# Side-chain changes in a nanobody modelled against a wasp MD-2-related protein

A surface that mixes greasy side chains with exposed backbone and acidic groups poses a chemical problem: a binder must cover the hydrocarbon without burying polar atoms that have no partner. The site studied here, on an MD-2-related lipid-recognition domain-containing protein from Vespidae, was such a surface, formed mostly by loops and strands. The binder was a nanobody (VHH). Nothing was measured at the bench; all structures and outcomes were computed predictions.

Target sequence (possibly one domain of the protein): MLLLLGLCVLRLDLVQSDLQIIIDNIDVEVDEEYFGDCEAQACENDEMIAEFSLDCKLIKTLPIDGTMKAILLGMVNGEPTEPTGIDMEMSMCQLVNDTIIGGPLFNAMKVEPKCPLEPTALQVECYNPPMDNFPDFFPPGEYKFTFDLTHDDAHLFLFEVYLTLY

Starting nanobody: QVQLQESGGGLVQPGGSLRLSCAASGFTFSSYAMYWVRQAPEKGLEWVSTIYKDGSLAYYKDSVKGRFTVSRDNAKNTLYLQMNSLKPEDAAQYYCATILHDGLGFETYRGQGTQVTVSS

Computed backbone of the complex, before any changes:
């Protein structure tokens, strides 16, 4: 009983989100040596939650020395120029071993997380990423999220999400 | 354990100045951007300022530009907010915050806050 009350109190320190996020557009660009048949799209819903579909095939094993970068930028005058402080970089193997965003996504795609990632279908339908930890203090407005997997300065998988935070 | 402890709040007259501090521990402070946010009674959290991990770039809510200055001392694990020309609408509980990255996942932390009161 006291531990449950303590856990409830501790969760008051976590950002809990009534976030209203609309994905306005998604672009995906891939290196055709590694990926085939990639399409991505926003899903409409009545709940103003971020949902997207991805239908993609990995056709060649990803290089173990690839780098993933993820960045969130604020839009000013139609340009993604205002850094938010969300700017992450990790290796491809760190991405595959990620348990917070990567794990739920790989589970939703029914893909065994393995480094290096080998040819497989990469498919989700109207997936809602875990948003429990998304900050609730960013100003309302338009943003661009970029997820960019590179190797030798070439984009293997470039995923760009244009979104509005309410 | 991540800990953020704000200090330096108080009562000030309109036009006055305050300097807030935030002591950070439990994470590599110099690897993360830091934020100031505030909350007035019966209002939601409001973003005030962002400063990059190395202190090279800083951004502000429009209503505080030119009056507030965010800075950091990575050797002391301390974030600062210099607030000048304070207005009644600046009165709020002020929090420092950060977003830590664990792989692709991230988690927001903020302290318990420090109260800024602006009254004549």
């Amino acid at each position: 009983m006291l531990l449950l009350l303590g856990l409830c109190v501790l969760r008051l320190d976590l950002v809990q989100s009534d976030l209203q996020i609309i994905i306005d557009n998604i672009d995906v660009e891939v290196d055709e040596e590694y990926f085939g048949d990639c399409e991505a799209q926003a899903c409409e819903n009545d709940e103003m939650i971020a949902e997207f579909s991805l239908d993609c095939k990995l056709i060649k094993t990803l290089p173990i020395d690839g780098t993933m970068k993820a960045i969130l930028l604020g839009m000013v005058n139609g340009e993604p120029t205002e850094p938010t402080g969300i700017d992450m970089e990790m290796s491809m193997c760190q991405l595959v071993n990620d348990t917070i965003i990567g794990g739920p996504l790989f589970n939703a795609m029914k893909v065994e997380p393995k480094c290096p990632l080998e040819p497989t279908a990469l498919q989700v339908e109207c997936y809602n990423p875990p948003m429990d930890n998304f900050p609730d203090f960013f100003p309302p407005g338009e943003y661009k999220f970029t997820f960019d997997l590179t190797h030798d300065d070439a984009h293997l998988f470039l995923f760009e999400v244009y979104l509005t935070l309410y | 354990q991540v800990q953020l402890q704000e200090s330096g709040g108080g009562l000030v007259q309109p036009g006055g100045s305050l300097r807030l501090s935030c002591a950070a521990s439990g994470f590599t402070f110099s690897s993360y951007a830091m934020y100031w946010v505030r909350q007035a009674p019966e209002k939601g959290l409001e973003w005030v300022s962002t400063i990059y991990k190395d202190g090279s770039l800083a951004y502000y809510k429009d209503s505080v530009k030119g009056r507030f200055t965010v800075s950091r001392d990575n050797a002391k694990n301390t974030l600062y907010l210099q607030m000048n020309s304070l207005k009644p609408e600046d009165a709020a509980q002020y929090y420092c915050a950060t977003i830590l990255h664990d792989g692709l996942g991230f988690e927001t932390y903020r302290g318990q806050g420090t109260q800024v009161t602006v009254s004549s």

Residues were numbered sequentially along each chain, not by an antibody convention. All changes were made in the binder. Each mutant was built on and compared with the working design, meaning the best design up to that point.

(1) When the binder was changed by Y52H/Y59H, it was predicted to bind less strongly. Both CDR2 tyrosines had rested against target P83, and Y59 also against target E82. The mutant could not be placed reliably, so its contacts were unknown. The smaller, more polar histidine rings may have covered this strand less well. The starting design was retained.

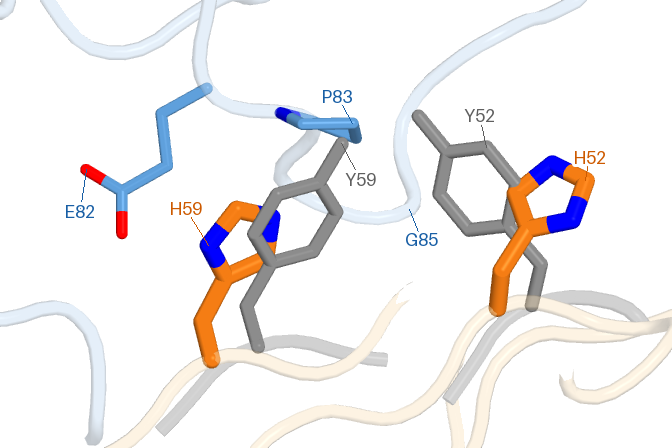
Y52H/Y59H beside target E82, P83 and G85, with old side chains gray, new ones orange and target residues blue. These views use one predicted model apiece and draw its polar contacts as dashes; some don't hold up in repeat predictions, and the text doesn't count them.

(2) With G103D/L104V present, the binder's modelled hold on the target loosened. In CDR3, L104 had sat among target M68, M90, L95, I101 and F147, its backbone hydrogen-bonded to target D98, while G103 grazed target M88, M90 and D98. No dependable arrangement emerged for the mutant. Valine may have fallen short of the hydrophobic cluster, or aspartate may have repelled D98. Neither change was kept.

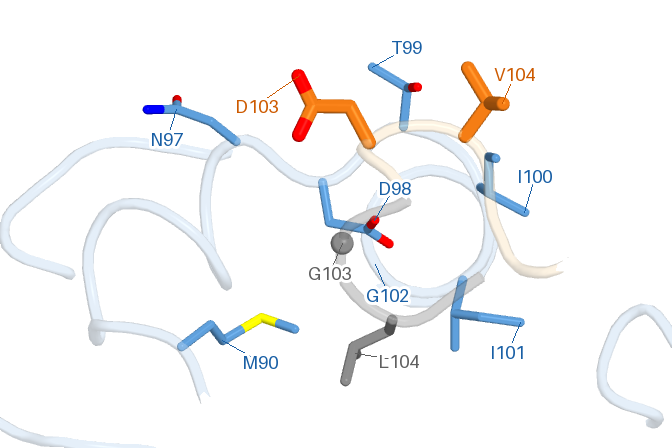
G103D/L104V superimposed on the earlier pose, near target M90, D98 and I101.

(3) Under Y35T/F106R, predicted affinity fell sharply. Y35 in CDR1 had hydrogen-bonded to the backbone of target T84 and touched target F137 and F138, while F106 in CDR3 lay along target N133, F134 and P135. The mutant's position was uncertain. Threonine was probably too short to replace tyrosine, and arginine brought charge where a nonpolar ring had been. Both were discarded.

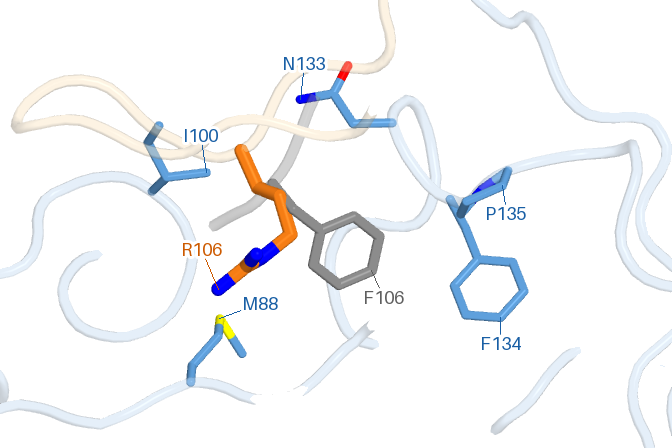
F106R superimposed on the earlier pose, near target N133, F134 and P135.

(4) When the binder carried A33Y/F106L, it was predicted to bind much more strongly. A33 in CDR1 had only brushed target G85, whereas tyrosine lay against both P83 and G85. Binder residue 106 moved from target N133, F134 and P135 to target I86 and M88. Elsewhere, binder Y52, I99 and L104 lost contact with target P83, I86 and L95, respectively. Proline and glycine offer a good seat for an aromatic ring, and leucine suits nonpolar neighbours, so either change could have helped. This mutant became the working design.

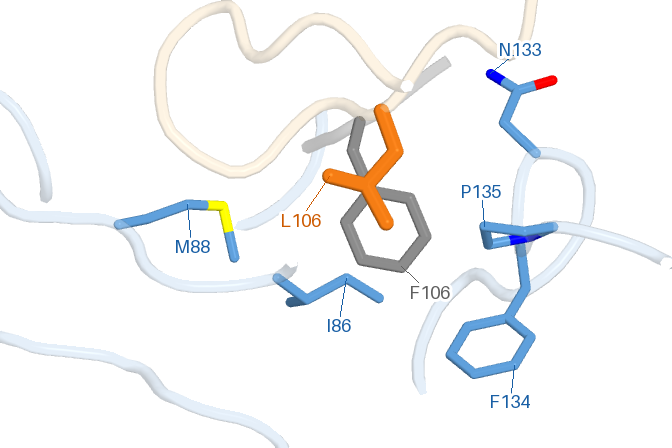
F106L among target I86, M88, N133, F134 and P135.

(5) With Y33S/H101N in place, the computed hold loosened greatly. Binder Y33 had covered target P83 and G85, and H101 in CDR3 had leaned on target M88. The new contacts could not be assigned. Loss of the tyrosine ring was a plausible cause, although this pair did not separate the two effects. The working design stood.

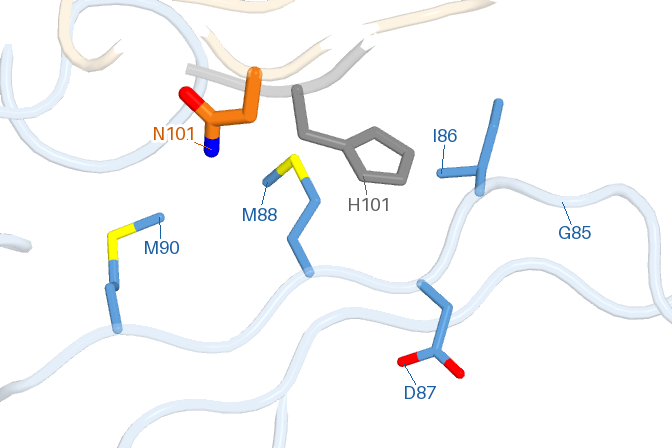
H101N near target I86, M88 and M90.

(6) Under Y33N/G103E, expected affinity dropped steeply. Asparagine removed the ring over target P83 and G85, and glutamate added bulk and negative charge where binder G103 had approached target M88, M90 and the acidic D98. Either could have hurt, but there was no trustworthy model of the complex to show which. The pair was set aside.

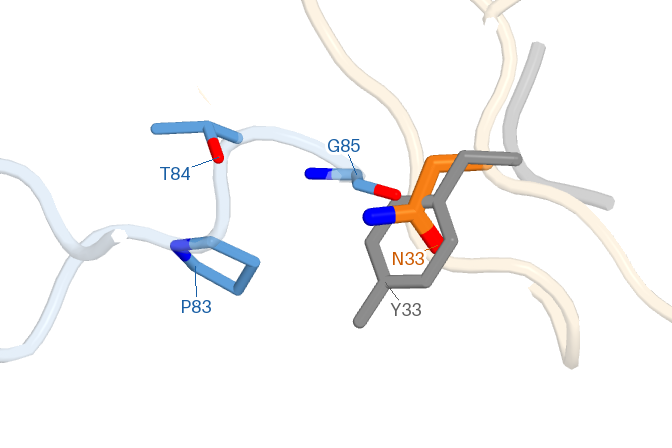
Y33N beside target P83, T84 and G85.

(7) When Y35G/Y59M was introduced, the binder was predicted to bind far less strongly. Glycine left no side chain to bond with the backbone of target T84 or meet target F137, and methionine replaced the ring lying on target E82 and P83. The mutant had no well-defined placement. Together with mutant 3, it suggested a need for binder Y35, and it was not pursued.

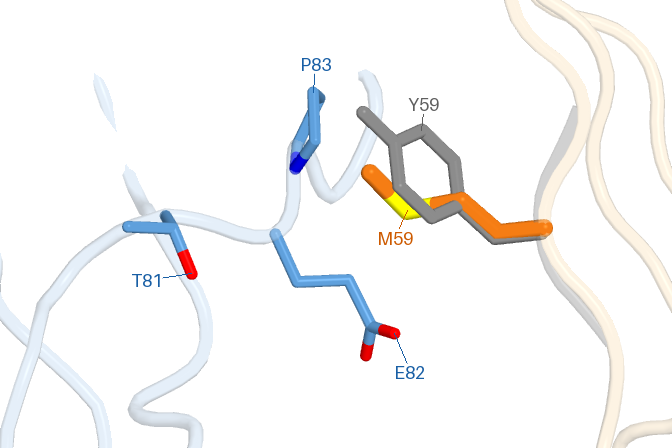
Y59M superimposed on the earlier pose, beside target T81, E82 and P83.

(8) With D102L/L106F present, the predicted hold stayed about the same. Binder D102 had skimmed target D98, and leucine there found no lasting partner. The restored F106 kept target I86 and M88 and added N133, F134 and P135, while binder L104 gained contact with target D98. Wider contact thus brought no clear benefit. Position 106 appeared to accept either hydrophobic residue, which pointed indirectly to Y33 as the source of the gain in mutant 4. The working design was unchanged.

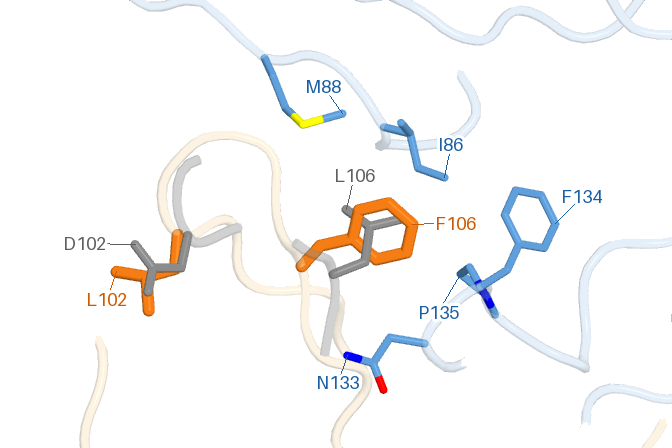
D102L/L106F with target I86, M88, N133, F134 and P135.

(9) Under Y33D/L104I, computed affinity went down a long way. Binder Y33 had lain on target P83 and G85, and binder L104 against target M68, M88, M90 and I101; their replacements could not be located with confidence. Aspartate was probably a poor substitute for the ring, and isoleucine, which branches next to the backbone, may have fitted differently from leucine. Neither was adopted.

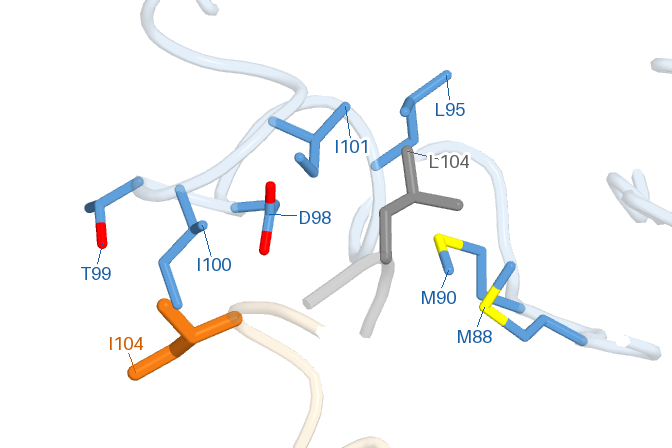
L104I superimposed on the earlier pose, near target M88, M90, L95 and I101.

(10) When the binder was changed by Y59R/L104F, it was expected to bind about as strongly as before. Arginine gave up the tyrosine's contact with target P83 but formed a salt bridge with target E82. Phenylalanine kept target M90 and I101 and exchanged M68 and M88 for L95 and D98. These may have been even trades, or one change may have offset the other. The working design kept Y59 and L104.

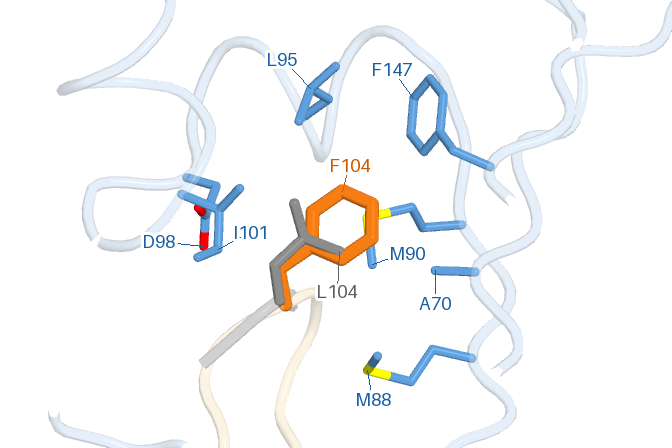
L104F among target M90, L95, D98 and I101.

(11) With Y33A/Y59L in place, the modelled hold weakened. Alanine touched target G85 but no longer P83, whereas leucine preserved both partners of binder Y59, target E82 and P83. New contacts from binder L57 to target P83 and from binder I99 to target I86 did not make up the difference. The missing ring at position 33 was the likelier cause, and the mutant was dropped.

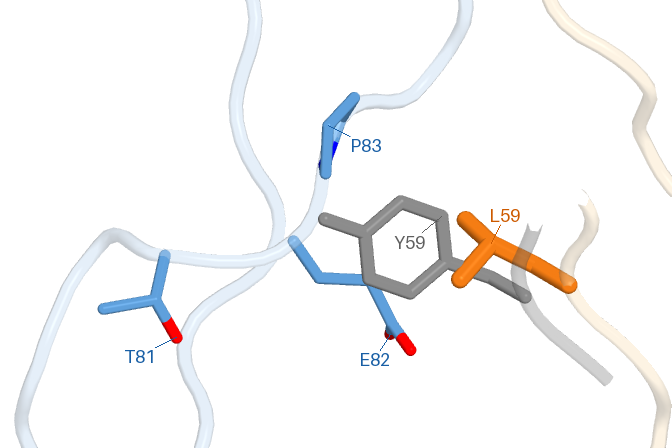
Y59L beside target T81, E82 and P83.

(12) Under Y35M/G105V, predicted affinity went down. Methionine still met target F137 but lost both the contact with target T84 and the hydrogen bond to its backbone. In CDR3, valine settled against target I100, which glycine had scarcely reached. Since position 105 gained contact, loss of the tyrosine's hydroxyl and ring seemed the better explanation. Neither change was carried forward.

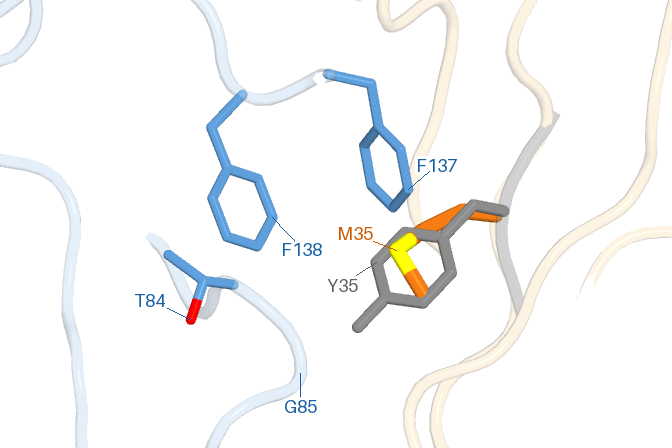
Y35M near target T84, F137 and F138.

(13) When the binder carried Y33P/L104I, it was predicted to bind much more weakly. The changes removed the ring over target P83 and G85 and reshaped the side chain facing target M68, M88, M90 and I101. No reliable complex was obtained. Proline may also have distorted CDR1. As in mutant 9, L104I came with the loss of Y33, so its own effect remained unknown. The working design stood.

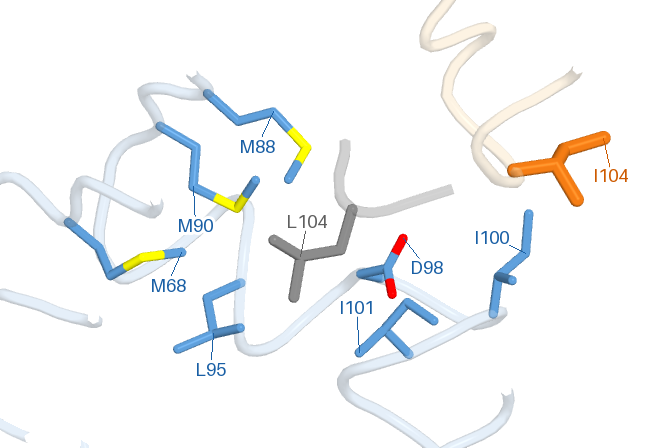
L104I superimposed on the earlier pose, near target M68, M88, M90 and I101.

(14) With H101N/D102F present, the computed hold tightened. Asparagine maintained the histidine's contact with target M88, and phenylalanine only grazed target D98 and I100. Nearby, binder L104 gained contact with target D98, including a hydrogen bond from its own backbone. Removing a negative charge near D98 may have helped the loop settle, but mutant 8 had also removed it without net gain, so the explanation was incomplete. The tolerance of N101 here suggested that Y33S had been the main liability in mutant 5. Both changes entered the working design.

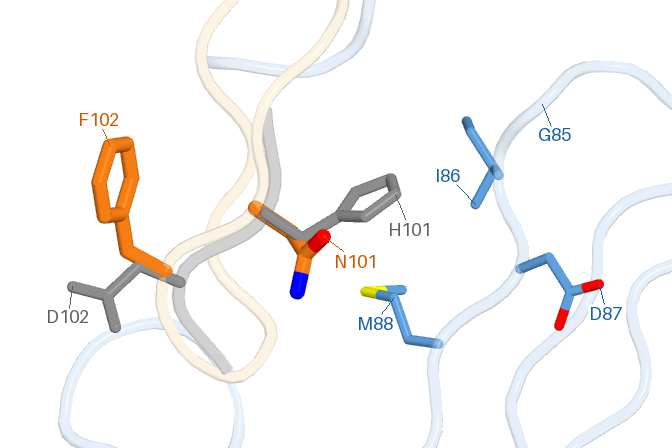
H101N/D102F near target G85, I86, D87 and M88.

(15) Under L57D/G105L, expected affinity went up. Binder G105 had lightly touched target D98, I100 and I101, whereas leucine pressed against target I100, I101 and N133, although binder L104 lost target M68. Position 57 in CDR2 had no persistent target contact before or after. Covering the two isoleucines was therefore the more likely source of the gain, though it was not tested alone. This mutant became the working design.

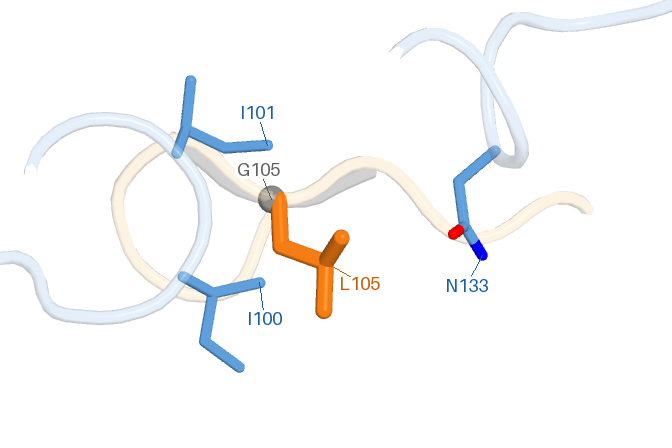
G105L beside target I100, I101 and N133.

(16) When G103T/T108S was introduced, the binder was predicted to bind far less strongly. T103, like the glycine, made only glancing contact with target M88, M90 and D98. Binder T108 had rested on target F137, but serine merely brushed F137 and P135, and binder W47 also lost F137. The enclosure of that ring may have loosened, or CDR3 may have needed glycine's backbone freedom. The changes were rejected.

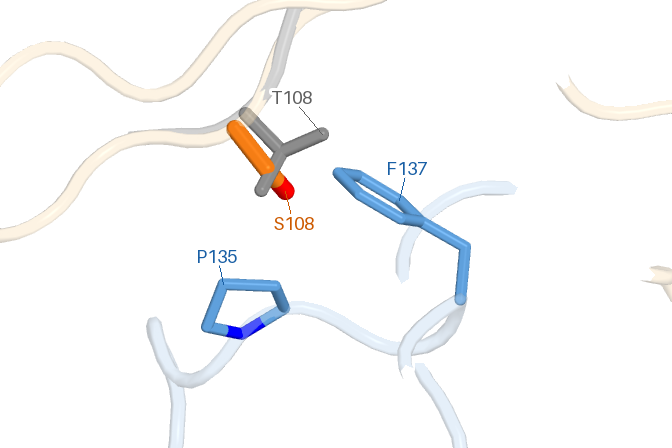
T108S beside target P135 and F137.

The best design overall was mutant 15, which carried A33Y/L57D/H101N/D102F/G105L/F106L and was predicted to bind far more strongly than the starting nanobody, with a confidently modelled interface.

Final sequence: QVQLQESGGGLVQPGGSLRLSCAASGFTFSSYYMYWVRQAPEKGLEWVSTIYKDGSDAYYKDSVKGRFTVSRDNAKNTLYLQMNSLKPEDAAQYYCATILNFGLLLETYRGQGTQVTVSS

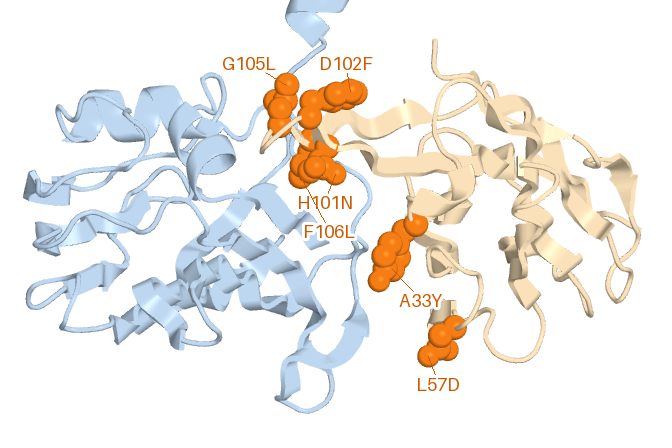
The whole final complex, with the target pale blue, the binder pale orange and side chains that differ from the start as orange spheres.

The predictions favored a binder that covered three areas, although the paired changes left each residue's role an inference. At target E82 to G85, they favored tyrosine at binder position 33 to lie over proline and glycine, and tyrosine at 35 to bond with the T84 backbone. Binder Y52 and Y59 flanked these, and arginine at 59 was tolerated alongside L104F. Target F137 was enclosed by binder Y35, V37, W47, A97, I99 and T108, with a neighbouring salt bridge from binder R110 to target D136. Across target I86, M88, M90, I100 and I101, the models favored a hydrophobic CDR3, with leucine or phenylalanine at 104 and 106, leucine at 105, and the uncharged pair N101 and F102. Backbone hydrogen bonds from this loop gave target D98 and N133 polar partners.

The predictions disfavored every mutant that replaced binder Y33, Y35 or G103. Histidines at 52 and 59, valine or isoleucine at 104, arginine at 106 and serine at 108 also appeared only in mutants with weaker predicted binding, and were best avoided on this evidence.